# Reshaping a minibinder against a DUF995 protein

A phenylalanine presents its aromatic ring from a strand of the target, a DUF995 domain-containing protein from Hyphomicrobiales. It lies within a site that mixes nonpolar and charged side chains, and an 84-residue minibinder is modelled against it.

Target sequence: MSMLQKMFLAVVLTGGIATAASAAGTNEPAGIETAKPMSSAEIYRLYNQNSWMWKAGAGYFSAKARRFTAWSRENGSPSFGTGRWFITETGKLCFNADWHAKTGTATAITCFSHRKKGGLIYQKREPDGEWYVFKSAPAQATDEFAKLRRGDYVRSQLGGIEMSVSKTR

Starting binder: MEKLEKITEEENKELEKIIEELIKKGKIVESKEELKELYRILKKQGGGVFPLKDGKIVDLSANKIKEILDNNITTLDLEKFVVE

The predicted pose of the binder on its target:
């Protein structure tokens, strides 16, 4: 994999969880051992018709045909993704998308596991991410959960991003 | 994610078409060919979650579809797959 492909995949795929490092000595947050997998219905309701916001971008989980769209301008590098999202029978939220940048196009499946305990939600990026508290009890403005917003925060950005990605010098 | 396979846009369209037809027919399937196609695609994704028009959510397990096919059952009732 070229260095440019690594940068492209890292930028787009890590935008949703970059700030959620675990501080536990075993890299596991307190309570994870007794947390139960979130149900597929709970995961669906968490993401459906919401955008997952990050510093310079967003991903949108449409109810229409499970479409997924995303945009990013991390470090001034425009990229966008289109594809579909789905929930596995093992309780993972996934999206399979084609990602477009000036350097090329790549297809990737990105998945996140979710567990709950009371009002707490824990999340882990698959396959080798670490568990962290996605939603505190009570919820905090600093939670990754607070970056889920109702509505499509991607559509208005796609026209400009697509032009920027295809721009030639 | 070694067990998940990428499905094509054509496969995504076929999946959505099958699901739309199931919803229109009142959540009952009597087509073995549609069940086979549904299984083939869902196996690649490890299952699938779909909304119904009334707000209910169904969770279709590839393993459950395979069990139906293996027992020569040709009827699928989506109400039996509704979750919470």
């Amino acid at each position: 994999m070229s260095m440019l492909q690594k940068m492209f995949l890292a930028v787009v795929l890590t935008g949703g969880i970059a700030t959620a490092a675990s501080a536990a000595g075993t890299n596991e947050p307190a309570g994870i051992e007794t947390a139960k997998p979130m149900s597929s219905a709970e995961i669906y309701r968490l993401y459906n018709q919401n955008s997952w916001m990050w510093k310079a971008g967003a991903g949108y989980f449409s109810a229409k045909a499970r479409r997924f769209t995303a945009w990013s301008r991390e470090n001034g590098s425009p990229s966008f993704g289109t594809g579909r999202w789905f929930i596995t029978e093992t309780g993972k939220l996934c999206f399979n998308a084609d990602w477009h940048a000036k350097t090329g196009t790549a297809t990737a499946i990105t998945c996140f596991s979710h567990r709950k305990k009371g009002g707490l939600i824990y999340q882990k990026r698959e396959p080798d991410g670490e568990w962290y508290v996605f939603k505190s009890a009570p919820a905090q403005a600093t939670d990754e959960f607070a970056k889920l917003r109702r509505g499509d925060y991607v559509r208005s950005q796609l026209g400009g991003i697509e032009m920027s990605v295809s721009k030639t010098r | 994610m070694e067990k998940l396979e990428k499905i094509t846009e054509e496969e995504n369209k076929e999946l959505e078409k099958i699901i739309e037809e199931l919803i229109k027919k009142g959540k009952i399937v009597e087509s073995k060919e549609e069940l086979k196609e549904l299984y083939r695609i869902l196996k690649k994704q490890g299952g699938g979650v779909f909304p119904l028009k009334d707000g209910k959510i169904v969770d279709l397990s590839a393993n459950k579809i395979k069990e139906i096919l293996d027992n020569n059952i040709t009827t699928l009732d989506l109400e039996k797959f509704v979750v919470e």

Every structure and every effect on binding described here comes from computation rather than experiment. Each variant is built from, and compared with, the best design so far, called the parent. All mutations are in the binder.

## 1. E16A

Our model estimates that E16A diminishes binding. In the binder's first helix, E16 rests against target A65 and forms a salt bridge with target R66. Alanine, short and uncharged, keeps neither contact, which probably explains the loss. E16 stays.

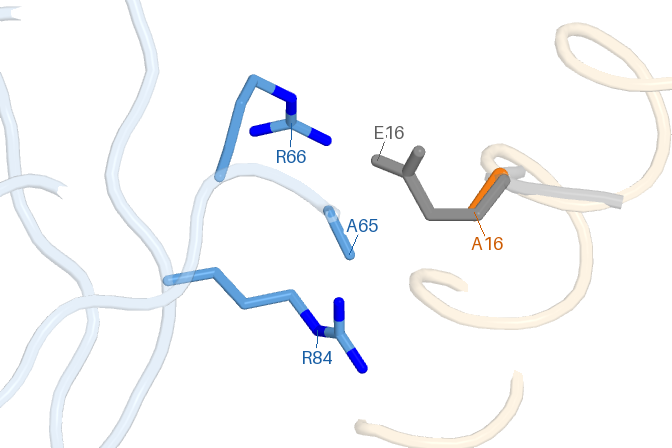
E16A beside target A65, R66 and R84, with the old side chain gray, the new one orange and target residues blue. Here and below, any dashes link polar atoms that lie close in one sampled model; only those that persist from model to model count as bonds in the text.

## 2. K13S

Introduced into the binder, K13S gives a predicted affinity that is essentially conserved. This first-helix lysine only grazes target R84, and serine makes no lasting contact, so little seems to be at stake. The parent is retained.

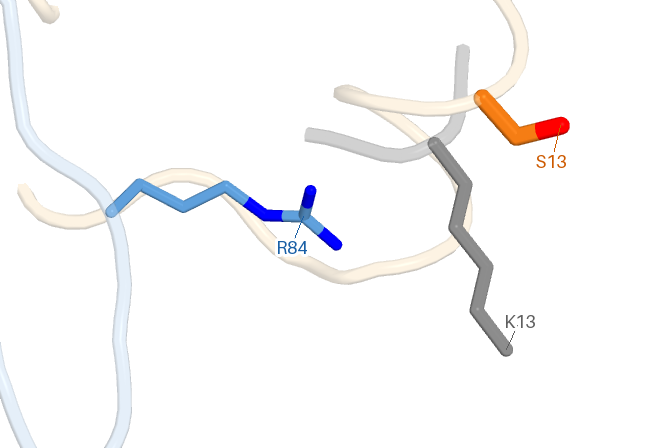
K13S and target R84.

## 3. N63D

When the binder is modified through N63D, its computed affinity falls. N63, in the binder's third helix, lightly brushes target E89. Aspartate puts a negative charge near that glutamate, making repulsion a likely cause. Binder L4 also loses contact with target I109, and the mutation is dropped.

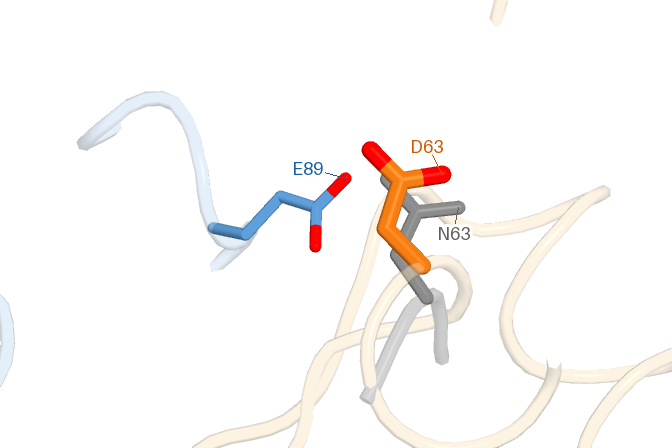
N63D and target E89.

## 4. L15Q

What L15Q produces is weaker predicted binding. Leucine and glutamine alike scarcely reach target R66 from the first helix, so direct contacts do not explain the result. The effect may be indirect: binder N12 loses its hydrogen bond to target R66, and binder I57 its contact with target A41. Leucine remains.

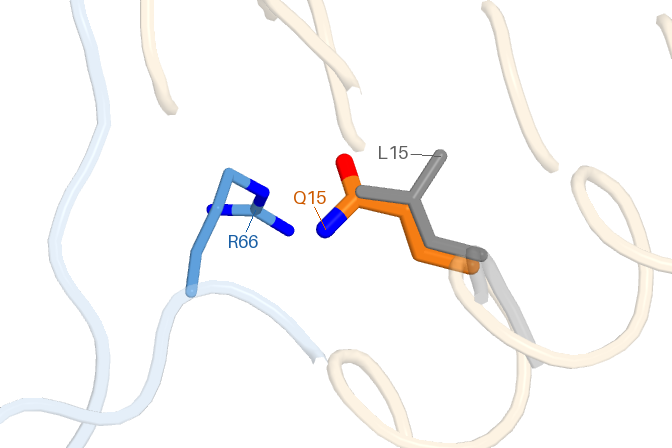
L15Q and target R66.

## 5. Q45S

Against the target, the Q45S variant is predicted to perform far worse than the parent. From the binder's second helix, Q45 lies against target F86, the site's phenylalanine. With serine, the binder cannot be placed reliably, so its new contacts are unknown. Glutamine's reach and amide may both matter, and it is kept.

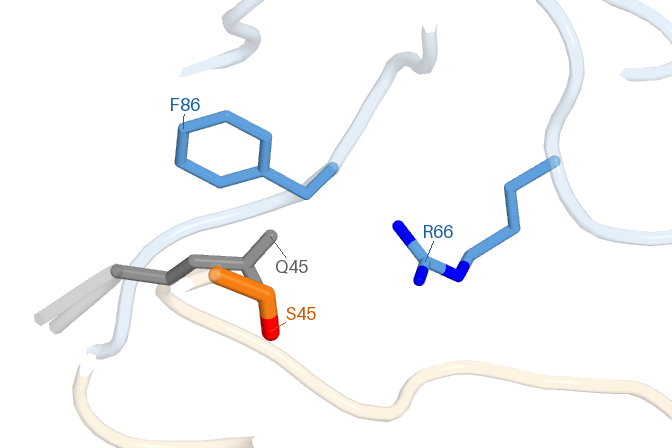
Q45S with target R66 and F86.

## 6. E9W

Our model estimates that E9W greatly diminishes binding. E9, in the binder's first helix, forms a salt bridge with target R84. Tryptophan removes the charge and adds a bulky ring, either of which could be responsible, although the resulting complex is too uncertain to interpret. The parent stands.

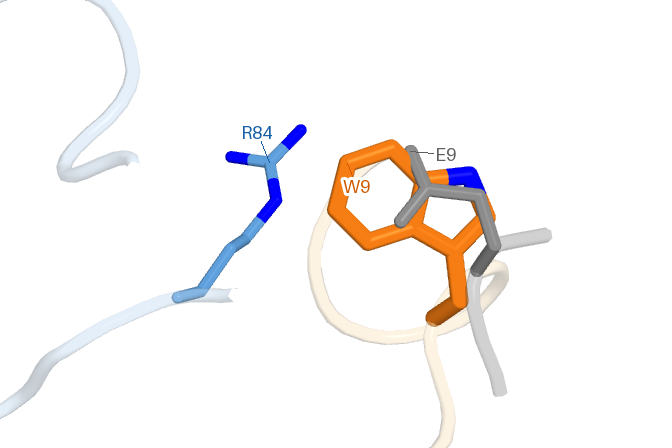
E9W and target R84.

## 7. V83I

Introduced into the binder's final loop, V83I compromises predicted affinity. Valine touches target A41, and the larger isoleucine reaches target S40 as well. Elsewhere, binder E2 gains a salt bridge to target K92, binder E84 trades a backbone hydrogen bond to target R45 for a salt bridge, and binder N12 loses its hydrogen bond to target R66. These mixed changes offer no clear explanation. Valine stays.

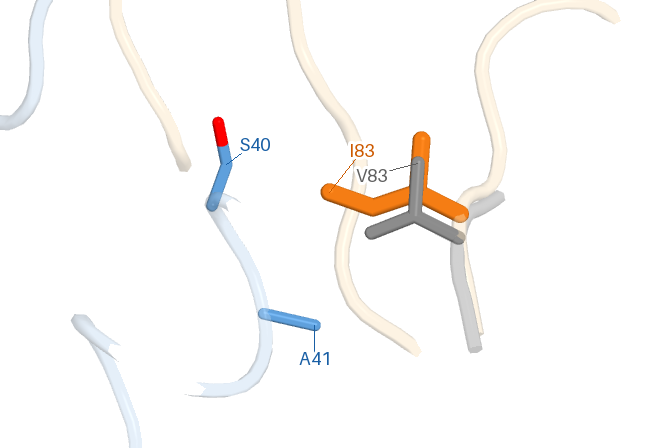
V83I with target S40 and A41.

## 8. E16N

With the binder modified through E16N, its modelled affinity falls. Asparagine preserves the contact with target A65 but offers target R66 a hydrogen bond in place of the salt bridge. Binder K6 also leaves target T107. Together with E16A, this suggests that glutamate's charge, and perhaps its length, matters here. E16 is again retained.

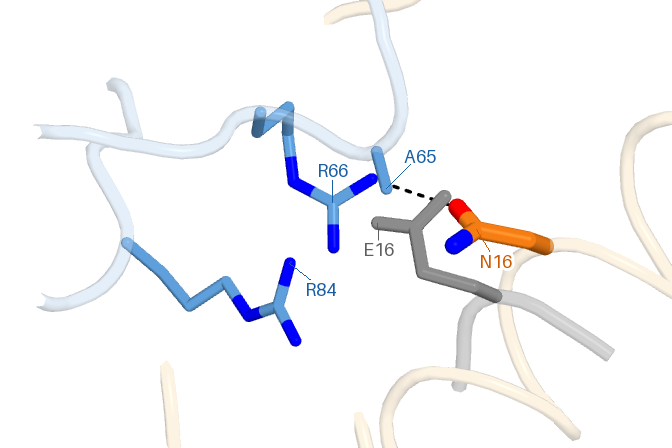
E16N with target A65, R66 and R84.

## 9. D59Y

What D59Y produces is tighter predicted binding. In the binder's third strand, aspartate hydrogen-bonds to target S40. Tyrosine instead lies across target S40, T88 and E89 and hydrogen-bonds to the backbone of that glutamate.

Broader packing, and perhaps the removal of a negative charge near target E89, appears to outweigh the hydrogen bonds lost elsewhere, from binder N12 to target R66 and between the backbones of binder G46 and target E89. This variant becomes the parent.

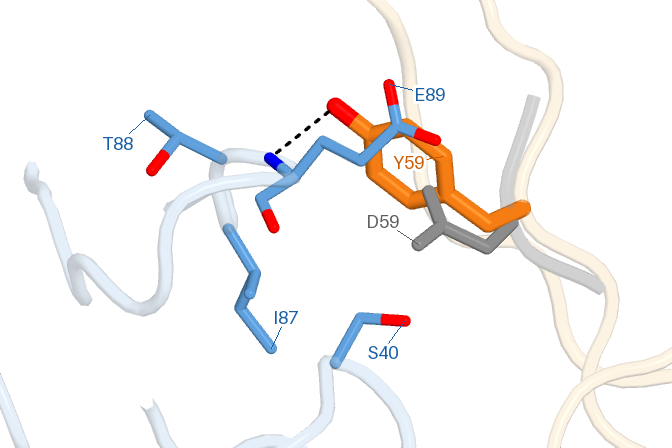
D59Y with target S40, I87, T88 and E89.

## 10. I7M

The I7M variant is predicted to perform better than the parent. In the binder's opening loop, both side chains merely skim target N96, and binder E9 loses a salt bridge that it makes to target R67 in the parent. The contacts do not explain the gain. I7M is carried forward alongside D59Y.

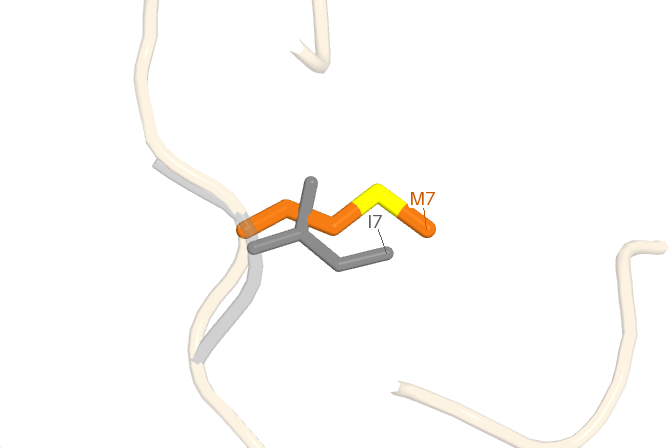
I7M, with no target residue close enough to be drawn.

## 11. I57Y

Our model estimates that I57Y sharply diminishes binding. From the binder's third strand, isoleucine nestles against A41, Y44 and R45 on a target helix. Tyrosine keeps the latter two but loses target A41. A long, flat ring probably fits this surface less well than a compact, branched side chain. I57 stays.

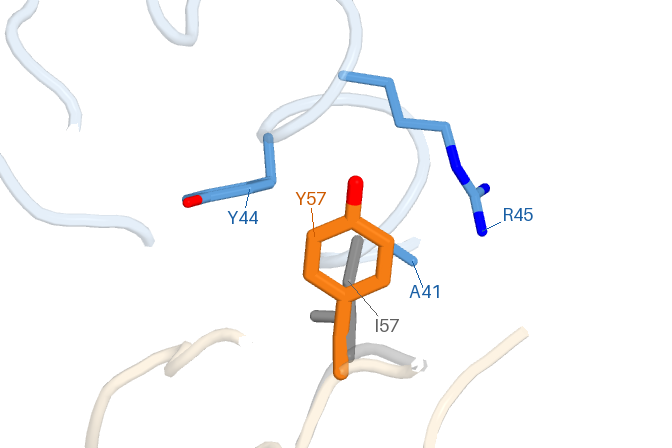
I57Y with target A41, Y44 and R45.

## 12. Q45M

Introduced into the binder, Q45M gives a predicted affinity that is severely compromised. Methionine still meets target F86 and also reaches target R66, so lost packing is no obvious explanation. Since serine also fares poorly, the position may need glutamine's combination of length and polarity. The mutation is discarded.

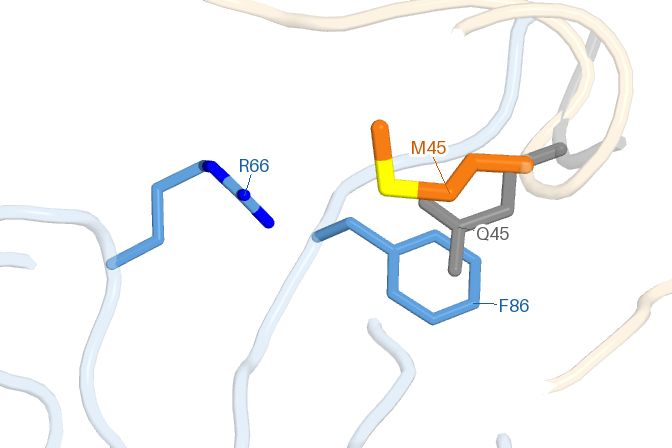
Q45M with target R66 and F86.

## 13. E2R, K6Y and V49W

When the binder is modified through E2R, K6Y and V49W, its computed affinity falls steeply. In the parent's opening loop, E2 hydrogen-bonds to target T90 and pairs with target K92, while K6 touches target N96 and T107 and pairs with target D98. V49, in the binder's second strand, sits against target Y44 and I87.

The variant yields no dependable arrangement on the target. Removing both complementary charges could contribute, as could crowding by tryptophan, but the effects cannot be separated. None of the mutations is kept.

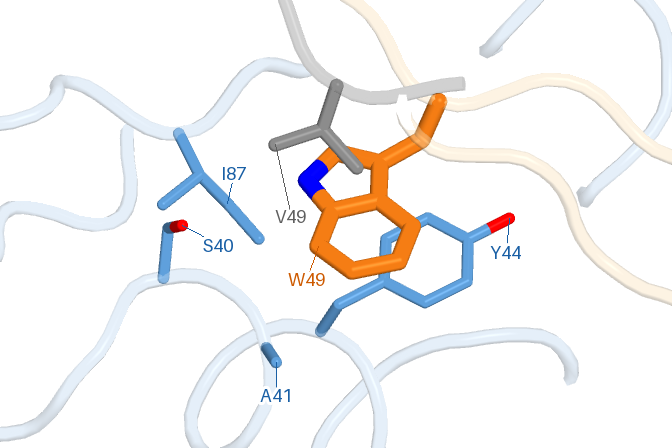
V49W with target S40, A41, Y44 and I87.

## 14. E2H, I57Y and Y59K

What E2H, I57Y and Y59K produce together is much weaker predicted binding. Histidine gives up the bonds to target T90 and K92. Binder Y57 this time keeps target A41, Y44 and R45, while binder K59 holds on to target E89 and its backbone but loses target T88.

Binder G46 regains its backbone bond to target E89, whereas binder K6 and V83 part from target N96 and A41, respectively. I57Y is very costly alone and may suffice to explain the result, leaving the other effects unknown. The parent is unchanged.

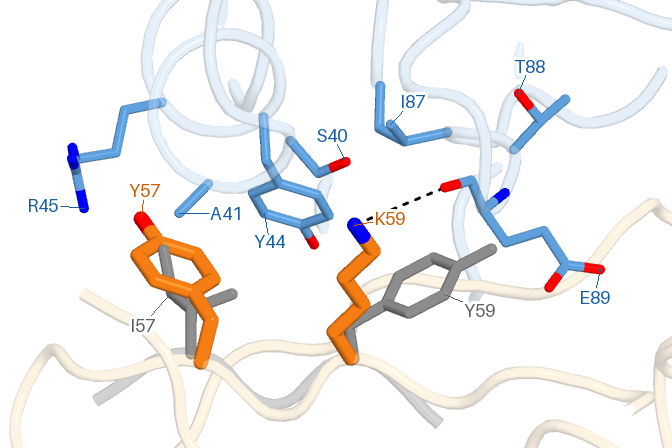
I57Y and Y59K with target S40, A41, Y44, R45, I87, T88 and E89.

## 15. Y59F, K64R and V83I

The variant carrying Y59F, K64R and V83I is predicted to perform far worse than the parent. Phenylalanine still covers target T88 and E89 but lacks the hydroxyl for the backbone hydrogen bond. At position 64, in the binder's third helix, neither side chain steadily engages the target. Binder I83 again adds target S40 to its contact with target A41.

The missing hydrogen bond is a plausible cost, but V83I is unfavorable alone, so the decline cannot be assigned to Y59F. All three are dropped.

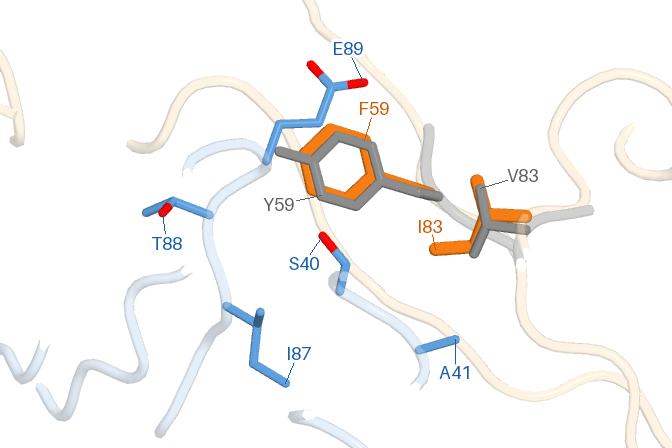
Y59F and V83I with target S40, A41, I87, T88 and E89.

## 16. T8S, G48L and P51Q

Our model estimates that T8S, G48L and P51Q together boost binding. Position 8, in the binder's opening loop, has no lasting target contact before or after. In the second strand, leucine reaches target R66 where glycine has no steady partner, and glutamine preserves proline's contact with target Y44.

Binder Y59 shifts its packing from target T88 to target I87 and gains a hydrogen bond to the latter's backbone, while binder K6 and V83 lose target T107 and A41, respectively. Leucine may help by lying along the arginine's nonpolar stem, but no variant isolates it. All three mutations enter the parent.

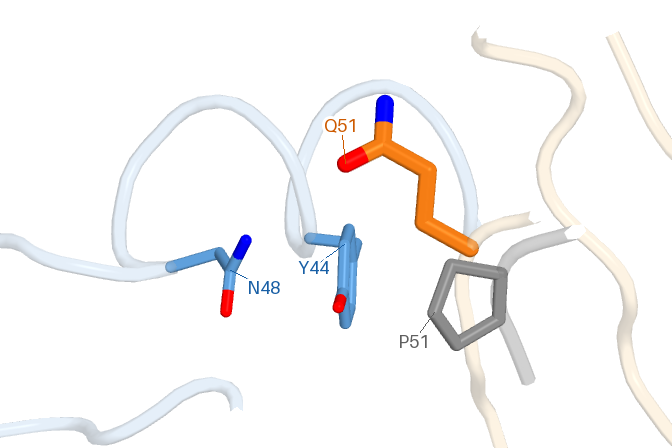
P51Q with target Y44 and N48.

## 17. V82I

Introduced into the binder's final loop, V82I leaves predicted affinity about the same. Neither side chain steadily touches the target, so the extra carbon presumably has little to contribute. The parent is retained.

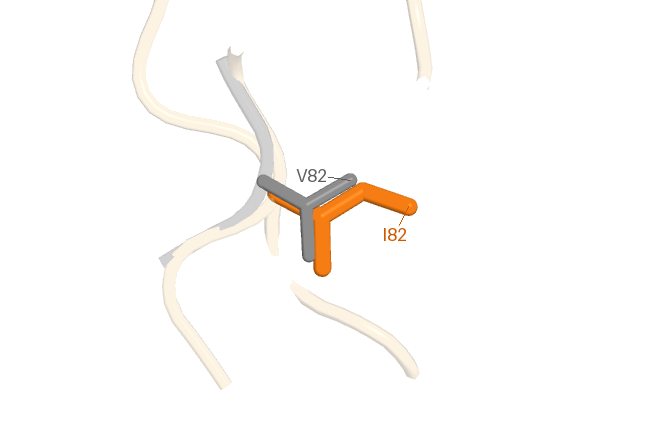
V82I, with no target residue near enough to be shown.

## The resulting design

The best design carries I7M, T8S, G48L, P51Q and D59Y. It is predicted to bind far better than the starting binder, and its interface is modelled with confidence.

Final sequence: MEKLEKMSEEENKELEKIIEELIKKGKIVESKEELKELYRILKKQGGLVFQLKDGKIVYLSANKIKEILDNNITTLDLEKFVVE

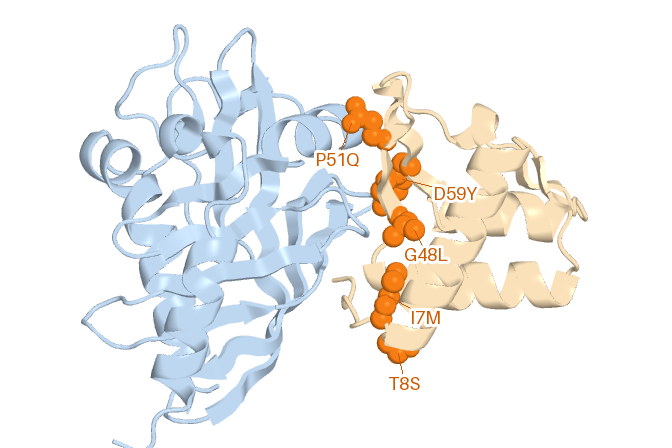
The final complex, with the target pale blue, the binder pale orange and side chains that differ from the start as orange spheres.

## What this target wants from a binder

The predictions favor compact nonpolar side chains around target Y44, supplied by binder I57 and V49, and glutamine at binder position 45 against target F86. At binder position 59 they favor tyrosine, which combines packing with hydrogen bonds to the backbone of target I87 and E89. Binder M7 is favored for reasons the contacts do not reveal, and binder S8, L48 and Q51 are supported only as a group.

Complementary charges complete the modelled interface: binder E16 pairs with target R66, binder E9 with target R67 and R84, and binder K6 with target D98. On the binder, the predictions argue against neutralizing E16, replacing E9 with tryptophan, or placing aspartate at position 63 near target E89. They also disfavor tyrosine at 57, serine or methionine at 45, glutamine at 15 and isoleucine at 83, even where the new side chain touches more of the target.